# Fitting a nanobody to a PqqD family protein

The site on this target, a PqqD family protein from Bacteroidota, poses a mixed chemical problem. Hydrophobic side chains from helices and strands lie among acidic and polar groups, so a binder has to cover nonpolar surface without stranding charges or hydrogen-bonding partners.

Target: MKLRKDLMLRNLGDEYVIIDPEQDMIDMSKVYTLNETAAFLWRELQGEEFSVATVTEVLLTYYNVDRAIAEADALRLVQDFERQGLLTE

Starting nanobody: QVQLQESGGGLVQAGGSLRLSCAASGHTSSIGDMGWFRQAPGKEREFVGAINVILGRPSYADSVKDRFTISRDNAKNTVYLEMNNLKPEDTAVYYCAAVRLLSLSISRPENVAYWGQGTQVTVSS

Co-folded model of the target and the binder:
């Protein structure tokens, strides 16, 4: 799977915001904000083919978390991104 | 699982100061951000501020930005809210909140994974 290439991650004040330039301005309620660690992950994955396992290994590489927690968080994040239409396949 | 326990609430005169604490227990390595919401009677729960417990960067709602400070003690898995120059409008139940390591922003209550029980702060005029 890949992140949609047409989406932009912007730092607006204290927020990390995913902007869809094709989205209707009227639907600002669908603006997605990430916490700082998820924003870091977005930048690491941008342009890359990845899986839940890829996300898991990024978490284990950069953070002091155990594998079971990393796997659960990675799966949950991928499911959230898929539900929100942020992925290509 | 993660459990959050607030302490430090109470009654304080306007212009005074109060420090709230939130201790996290359980699977605390799965927490990305910890912070605070508040709810006044008859109002919606509103974001106060948060800190990323890994990167240490605090953020604040505009209404409290110059008066409140959030800090952390990672050795104790504890986040603090130092409230200064308190006003009667700050009277509310204050809730500790946490999101998972990878999350949408903690500033939206619907993204919060774990809530504390709440602690009452009352600011008398």
């Amino acid at each position: 799977m890949k992140l949609r290439k047409d989406l932009m991650l912007r730092n607006l004040g204290d927020e990390y915001v995913i902007i869809d330039p094709e989205q209707d301005m009227i639907d600002m309620s669908k603006v997605y904000t990430l916490n700082e660690t998820a924003a870091f992950l977005w930048r690491e994955l941008q342009g890359e083919e990845f899986s839940v396992a890829t996300v898991t290994e990024v978490l284990l590489t950069y953070y002091n978390v155990d594998r079971a927690i990393a796997e659960a968080d990675a799966l949950r994040l991928v499911q959230d991104f898929e539900r929100q239409g942020l992925l290509t396949e | 699982q993660v459990q959050l326990q607030e302490s430090g609430g109470g009654l304080v005169q306007a212009g005074g100061s109060l420090r709230l604490s939130c201790a996290a227990s359980g699977h605390t390595s799965s927490i990305g951000d910890m912070g605070w919401f508040r709810q006044a009677p008859g109002k919606e729960r509103e974001f106060v501020g948060a800190i990323n417990v890994i990167l240490g960067r605090p953020s604040y709602a505009d209404s409290v930005k110059d008066r409140f400070t959030i800090s952390r003690d990672n050795a104790k898995n504890t986040v603090y809210l130092e409230m200064n120059n308190l006003k009667p409008e700050d009277t509310a139940v204050y809730y500790c909140a946490a999101v998972r390591l990878l999350s949408l922003s903690i500033s939206r209550p619907e993204n919060v994974a774990y809530w504390g029980q709440g602690t009452q702060v009352t600011v008398s005029s």

Every structure here is computed, and every effect on binding is a prediction rather than a measurement. Numbering runs sequentially along each chain, with no antibody scheme.

The nanobody's CDR3 does much of the contacting. Its Leu102 sits among the target's Thr37, Ala38, Leu41, Leu59 and Leu77, while the neighbouring backbone hydrogen-bonds to target Asn35 and Thr33. CDR1 also reaches Asn35, and CDR2 meets target Asp14, Glu36 and Tyr63. Each mutant is made from, and compared with, the current lead, initially the starting nanobody. Edited residues are always the nanobody's, and their contact partners the target's.

## 1. p.Ser103His

Ser103, in CDR3, hydrogen-bonds through its backbone to the target's Asn35. The thing to know about p.Ser103His is that it weakens the predicted interaction. The mutant has no reliable docked model, so its contacts are unknown. An imidazole may be too bulky where the two backbones come this close.

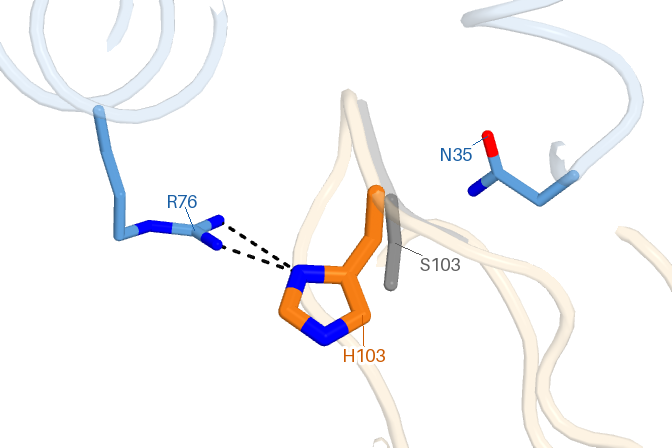
The p.Ser103His edit near Asn35 and Arg76, with the old side chain gray, the new one orange and target residues blue. The close-ups each come from a single predicted structure, whose polar contacts are dashed; only those that persist from model to model count as bonds in the text.

## 2. p.Ser105Arg

Ser105, further along CDR3, hydrogen-bonds to Glu15 and lies against Thr33, pairing with it backbone to backbone. Consider p.Ser105Arg, which tends to worsen predicted binding. The complex can no longer be modelled with confidence. Arginine could in principle pair with Glu15, but there may be no room for it.

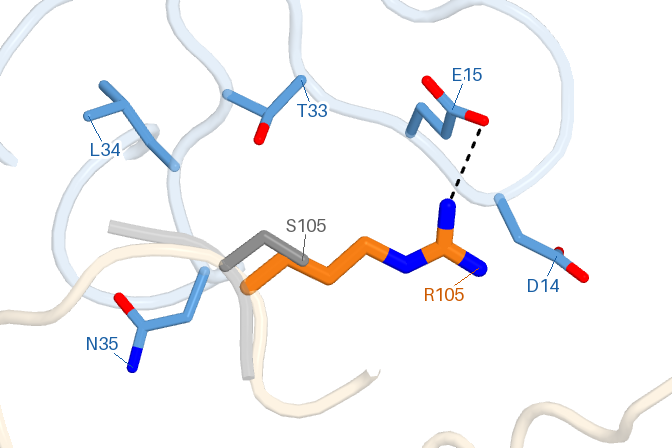
The p.Ser105Arg edit with target Glu15, Thr33 and Asn35.

## 3. p.Ser59Asn

Ser59, in CDR2, rests against Asp14. For predicted binding, p.Ser59Asn is inconsequential, and the lead is unchanged. Asparagine makes the same contact, while nanobody Leu102 loses a backbone hydrogen bond to Arg76. Either small polar residue seems to serve here.

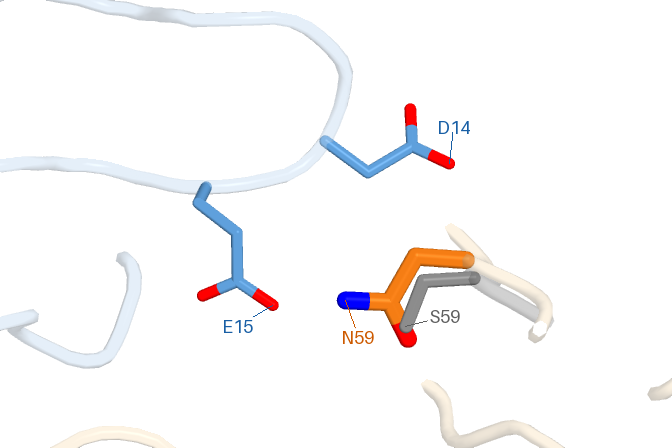
The p.Ser59Asn edit beside target Asp14 and Glu15.

## 4. p.Arg100Tyr

Arg100, in CDR3, gives a backbone hydrogen bond to Asn35 and leans on Asp73 and Arg76, bringing two positive charges close together. With p.Arg100Tyr, predicted binding holds steady, and the edit is not kept. Tyrosine retains the Asn35 bond and the Arg76 contact without the like charge. The Asp73 contact and the bond from nanobody Leu102 to Arg76 disappear, so gains and losses may cancel.

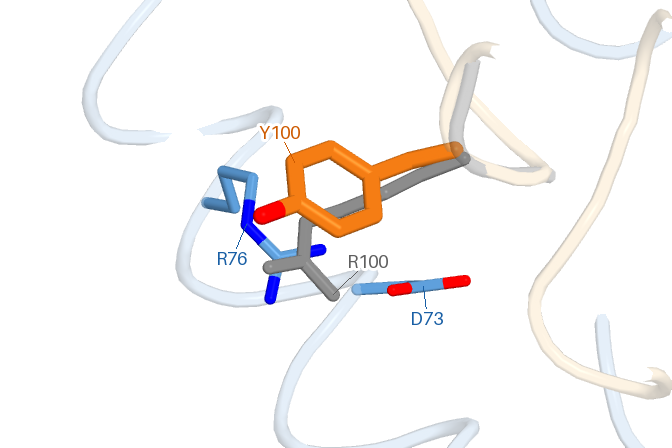
The p.Arg100Tyr edit beside target Asp73 and Arg76.

## 5. p.Asp33Arg

Asp33, in CDR1, hydrogen-bonds to Asn35. The computed verdict on p.Asp33Arg is that it strongly destabilizes binding. No trustworthy arrangement of the complex emerges. A short hydrogen-bond acceptor has become a long, positive donor, which probably cannot meet Asn35 in the same way.

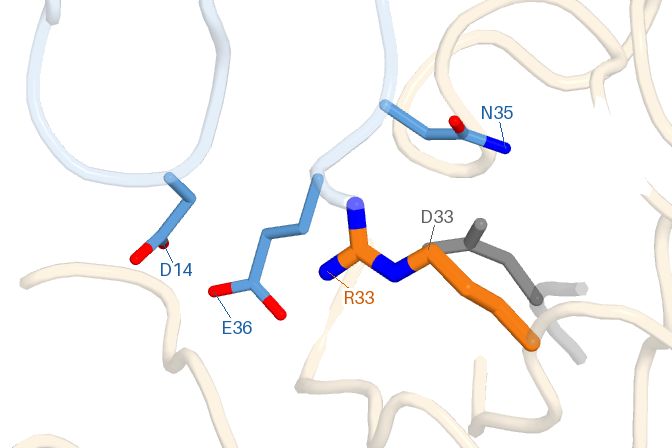
The p.Asp33Arg edit with target Asp14, Asn35 and Glu36.

## 6. p.Asn52Lys

Asn52, in CDR2, only grazes Glu36 and Thr37. The thing to know about p.Asn52Lys is that it greatly weakens the predicted interaction. The nanobody's placement becomes uncertain, despite an acidic neighbour that might have welcomed lysine. Asparagine may fit this spot more specifically than its light contacts suggest.

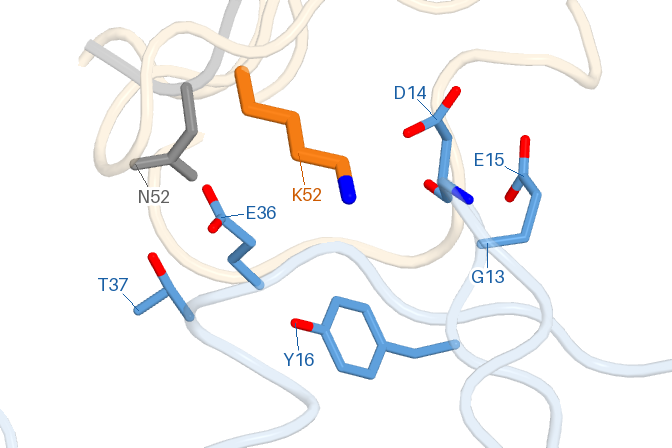
The p.Asn52Lys edit with target Asp14, Glu15, Glu36 and Thr37.

## 7. p.Ser103Asp

Ser103 holds Asn35 through its backbone. Consider p.Ser103Asp, which tends to leave predicted binding alone and is not carried forward. Aspartate keeps those bonds and adds a salt bridge to Arg76. Elsewhere, nanobody Arg108 engages Glu15 and the Met28 backbone, and Ser105 gains a backbone bond to Thr33, but the bonds from Ser105 to Glu15 and Leu101 to Asp73 are lost. A compact polar residue seems to fit, trading some contacts for others.

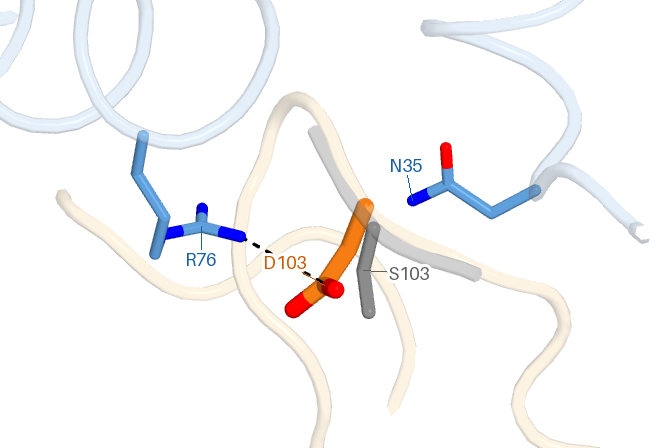
The p.Ser103Asp edit near target Asn35 and Arg76.

## 8. p.Asp33Tyr

Asp33 offers its carboxylate to Asn35. For predicted binding, p.Asp33Tyr is very harmful, and the model settles on no dependable complex. Since a neutral ring fares as poorly as arginine, added bulk or loss of the carboxylate is a likelier cause than positive charge alone.

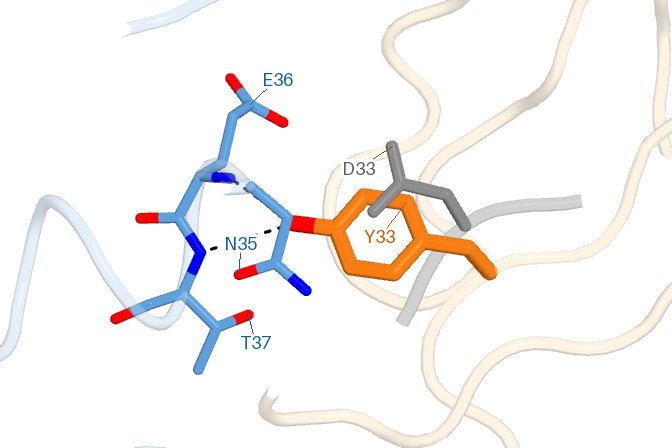
The p.Asp33Tyr edit with target Asn35, Glu36 and Thr37.

## 9. p.Leu104Phe

Leu104, in CDR3, makes only glancing contact with Thr33, Leu34 and Asn35. With p.Leu104Phe, predicted binding improves greatly, and this mutant becomes the current lead. The ring nestles among Tyr32, Leu34, Phe81, Gln84 and Leu86, although nanobody Leu102 loses its backbone bond to Arg76. Phenylalanine appears to fill a largely hydrophobic pocket that leucine hardly reaches, and burying such surface is generally favorable.

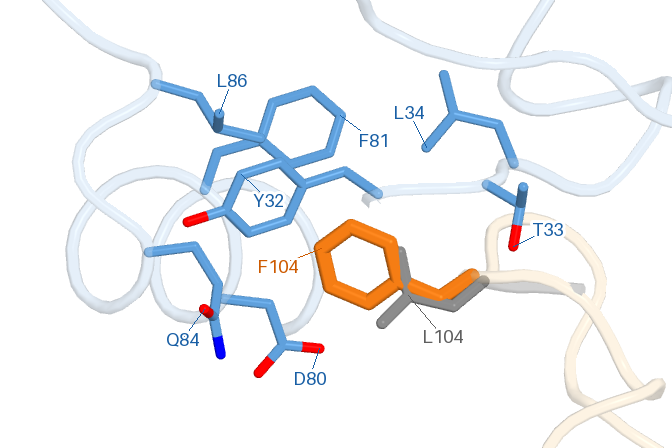
The p.Leu104Phe edit with target Tyr32, Leu34, Phe81, Gln84 and Leu86.

## 10. p.Arg100Lys

In the current lead, Arg100 lies against Asp73 and the like-charged Arg76. The computed verdict on p.Arg100Lys is that it destabilizes binding. Lysine makes a backbone bond to Asn35 and still touches Arg76, but gives up Asp73. It plausibly keeps arginine's repulsion while losing a contact that helped offset it.

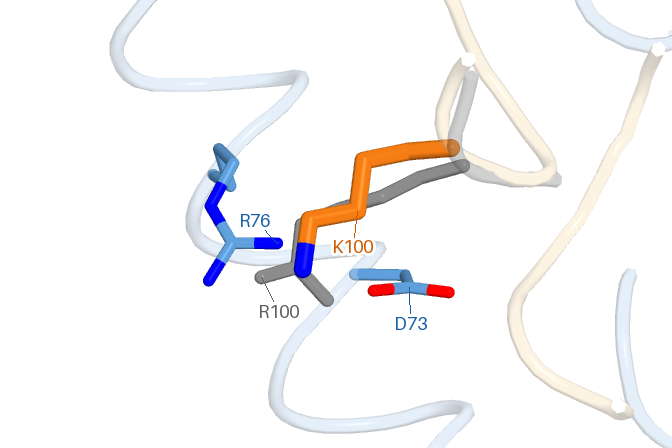
The p.Arg100Lys edit beside target Asp73 and Arg76.

## 11. p.Arg100His

The starting point is again Arg100, touching both Asp73 and Arg76. The thing to know about p.Arg100His is that it strengthens the predicted interaction, making this mutant the current lead. Histidine lets go of Asp73 but stays against Arg76, and its mostly neutral ring probably relieves the repulsion. Tyrosine removed the charge in an earlier background without a gain, so size or shape may matter too.

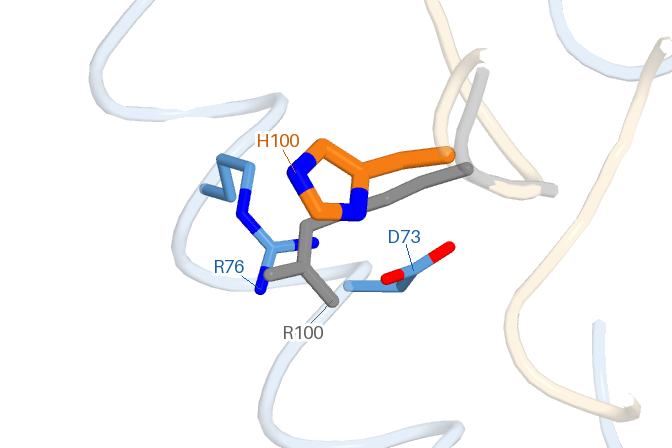
The p.Arg100His edit beside target Asp73 and Arg76.

## 12. p.Asn52Ser

Asn52 sits in light contact with Glu36 and Thr37. Consider p.Asn52Ser, which tends to worsen predicted binding. Serine gains a hydrogen bond to Glu36, but nanobody Asp33 loses its bond to Asn35 and Ser59 comes away from Asp14. With both a longer and a shorter replacement doing worse, asparagine may be helping to position its neighbours.

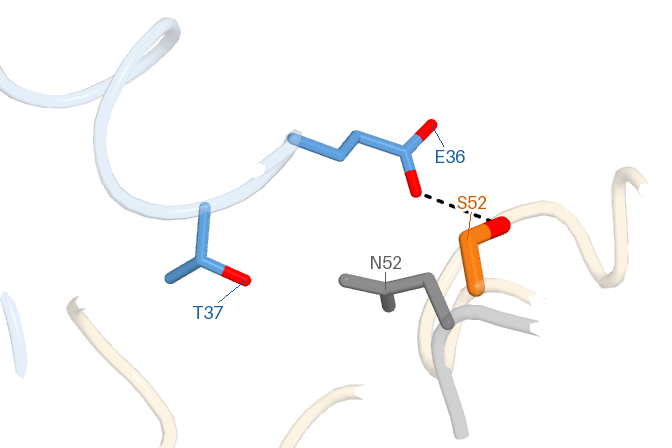
The p.Asn52Ser edit beside target Glu36 and Thr37.

## 13. p.Gly32Lys

Gly32, in CDR1, just brushes Asn35. For predicted binding, p.Gly32Lys is very harmful. Lysine merely skims Thr37, and the contacts do not explain so large a drop. The loop may need glycine's small size or backbone freedom next to Asp33.

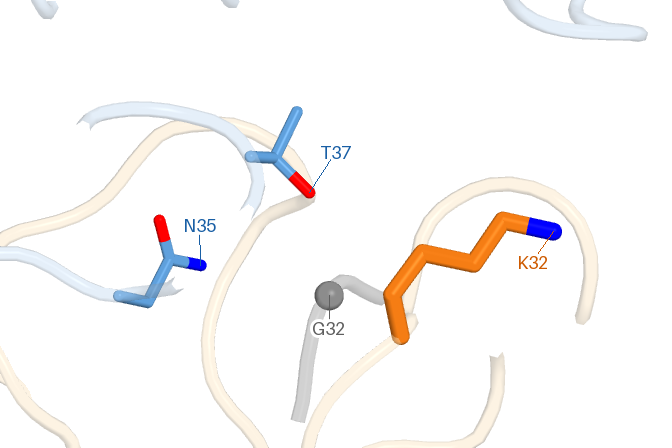
The p.Gly32Lys edit near target Asn35 and Thr37.

## 14. p.His100Asp

His100 rests against Arg76. With p.His100Asp, predicted binding weakens sharply, so histidine stays. Aspartate keeps the Arg76 contact, forms a salt bridge with it and makes a backbone bond to Asn35, none of which accounts for the loss. Repulsion from nearby Asp73, or the cost of stripping water from a carboxylate, could outweigh the new pairing.

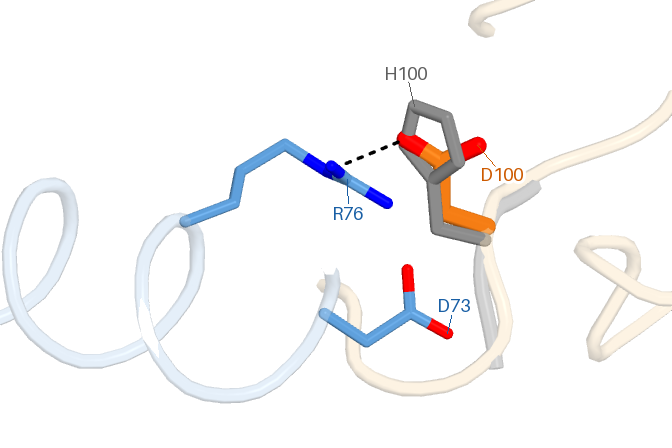
The p.His100Asp edit beside target Asp73 and Arg76.

## 15. p.Ser105Ala

Ser105 hydrogen-bonds to Glu15 and runs alongside Thr33. The computed verdict on p.Ser105Ala is that it is neutral for binding, and the lead keeps serine. Alanine loses the Glu15 bond but preserves both the backbone pairing and the close contact with Thr33. Taken with the arginine mutant, this suggests that smallness matters more than the hydroxyl.

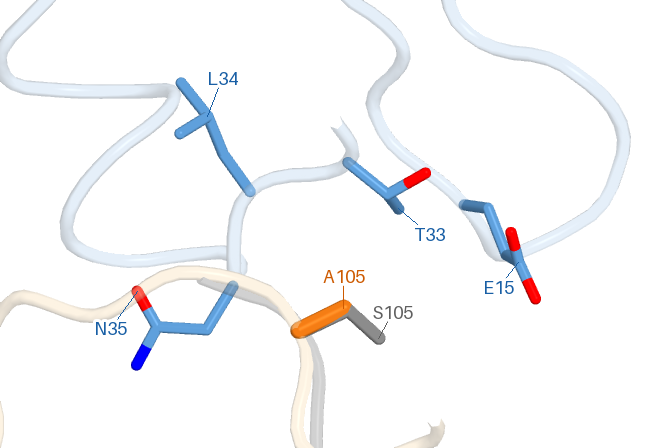
The p.Ser105Ala edit with target Glu15, Thr33 and Asn35.

## 16. p.Leu55Asn

Leu55, in CDR2, lies against Glu36. The thing to know about p.Leu55Asn is that it strengthens the predicted interaction, and the mutant takes over as the current lead. Asparagine hydrogen-bonds to Glu36. The likely benefit is that a carboxylate formerly facing hydrocarbon now has a polar partner of similar size.

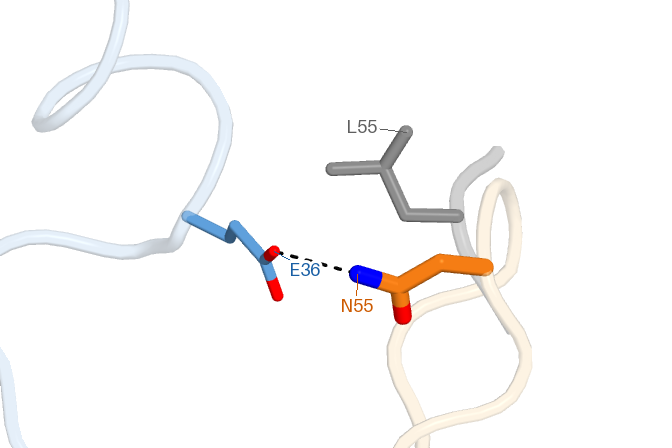
The p.Leu55Asn edit beside target Glu36.

## 17. p.Asp33His

Asp33 still hydrogen-bonds to Asn35 in the current lead. Consider p.Asp33His, which tends to make predicted binding much worse. Histidine touches Asn35 without bonding to it, and a new hydrogen bond from nanobody Asn52 to Glu36 does not make up the difference. Every replacement tried here is both larger and non-acidic, so the requirement could be size, the carboxylate or both.

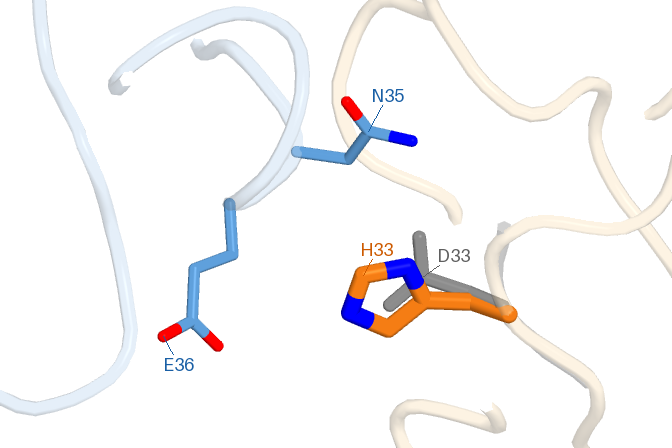
The p.Asp33His edit beside target Asn35 and Glu36.

## 18. p.Phe104Val

Phe104 is surrounded by Tyr32, Leu34, Phe81, Gln84 and Leu86. For predicted binding, p.Phe104Val is very harmful. Valine reaches only Tyr32, while nanobody Leu102 picks up a contact with Asp73. As with the original leucine, being hydrophobic seems insufficient without the size and shape to fill the pocket.

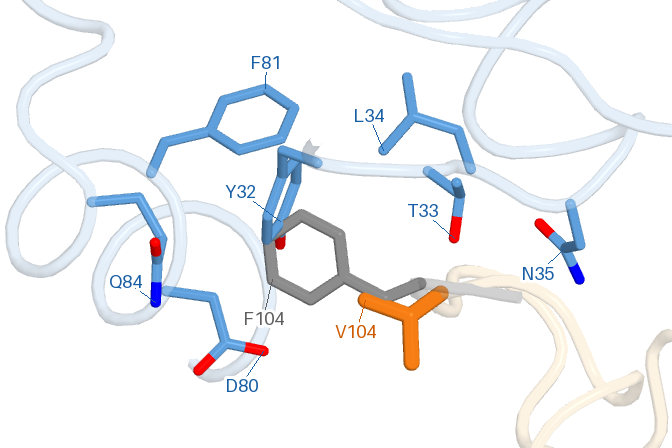
The p.Phe104Val edit with target Tyr32, Leu34, Phe81 and Gln84.

## 19. p.Ser103Ile

Ser103 remains paired with Asn35 through its backbone. With p.Ser103Ile, predicted binding weakens sharply, and the lead stands. No credible docked structure is obtained. Since aspartate is tolerated while histidine and isoleucine are not, this position probably needs a side chain that is both compact and polar.

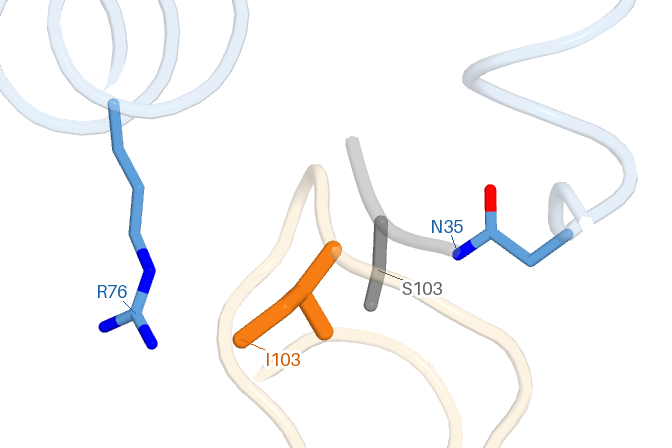
The p.Ser103Ile edit near target Asn35 and Arg76.

## The resulting design

The best design overall is p.Leu55Asn/p.Arg100His/p.Leu104Phe. It is predicted to bind far better than the starting nanobody, and its interface is modelled with confidence.

Final nanobody: QVQLQESGGGLVQAGGSLRLSCAASGHTSSIGDMGWFRQAPGKEREFVGAINVINGRPSYADSVKDRFTISRDNAKNTVYLEMNNLKPEDTAVYYCAAVHLLSFSISRPENVAYWGQGTQVTVSS

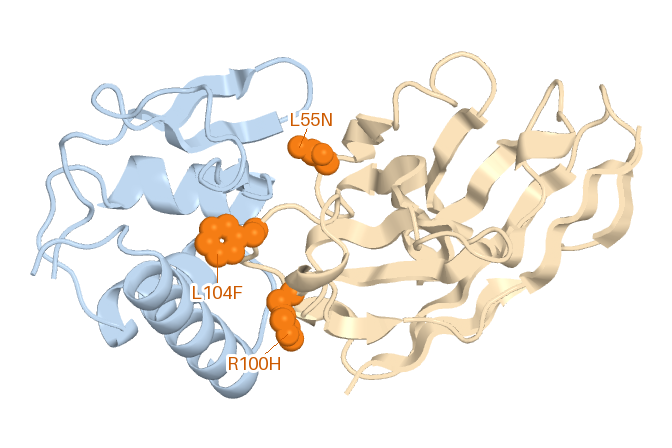
The whole final complex, with the target pale blue, the nanobody pale orange and side chains that differ from the start as orange spheres.

## What this target wants from a binder

The predictions favor a CDR3 that combines hydrophobic anchors with backbone hydrogen bonds. The largest gain comes from phenylalanine at nanobody position 104, in the pocket formed by target Tyr32, Leu34, Phe81, Gln84 and Leu86. Nanobody Leu101 and Leu102 cover the helical surface and Ile54 meets target Tyr63, though none of these was varied. Positions 103 and 105 pair with the target backbone and favor small residues: serine or aspartate at 103, serine or alanine at 105.

Around this core, the models favor Asp33 as a partner for target Asn35, asparagine at 55 facing target Glu36, and histidine at 100 against target Arg76. Gly32 and Asn52 are best left in place despite their slight contacts, while position 59 accepts serine or asparagine.

The predictions argue against bulky residues at 33, 103 and 105, a smaller side chain at 104, lysine at 32 or 52, and lysine or aspartate at 100. They also warn against judging an edit by one new salt bridge or hydrogen bond, since at this site such a bond can accompany a gain, no change or a large loss.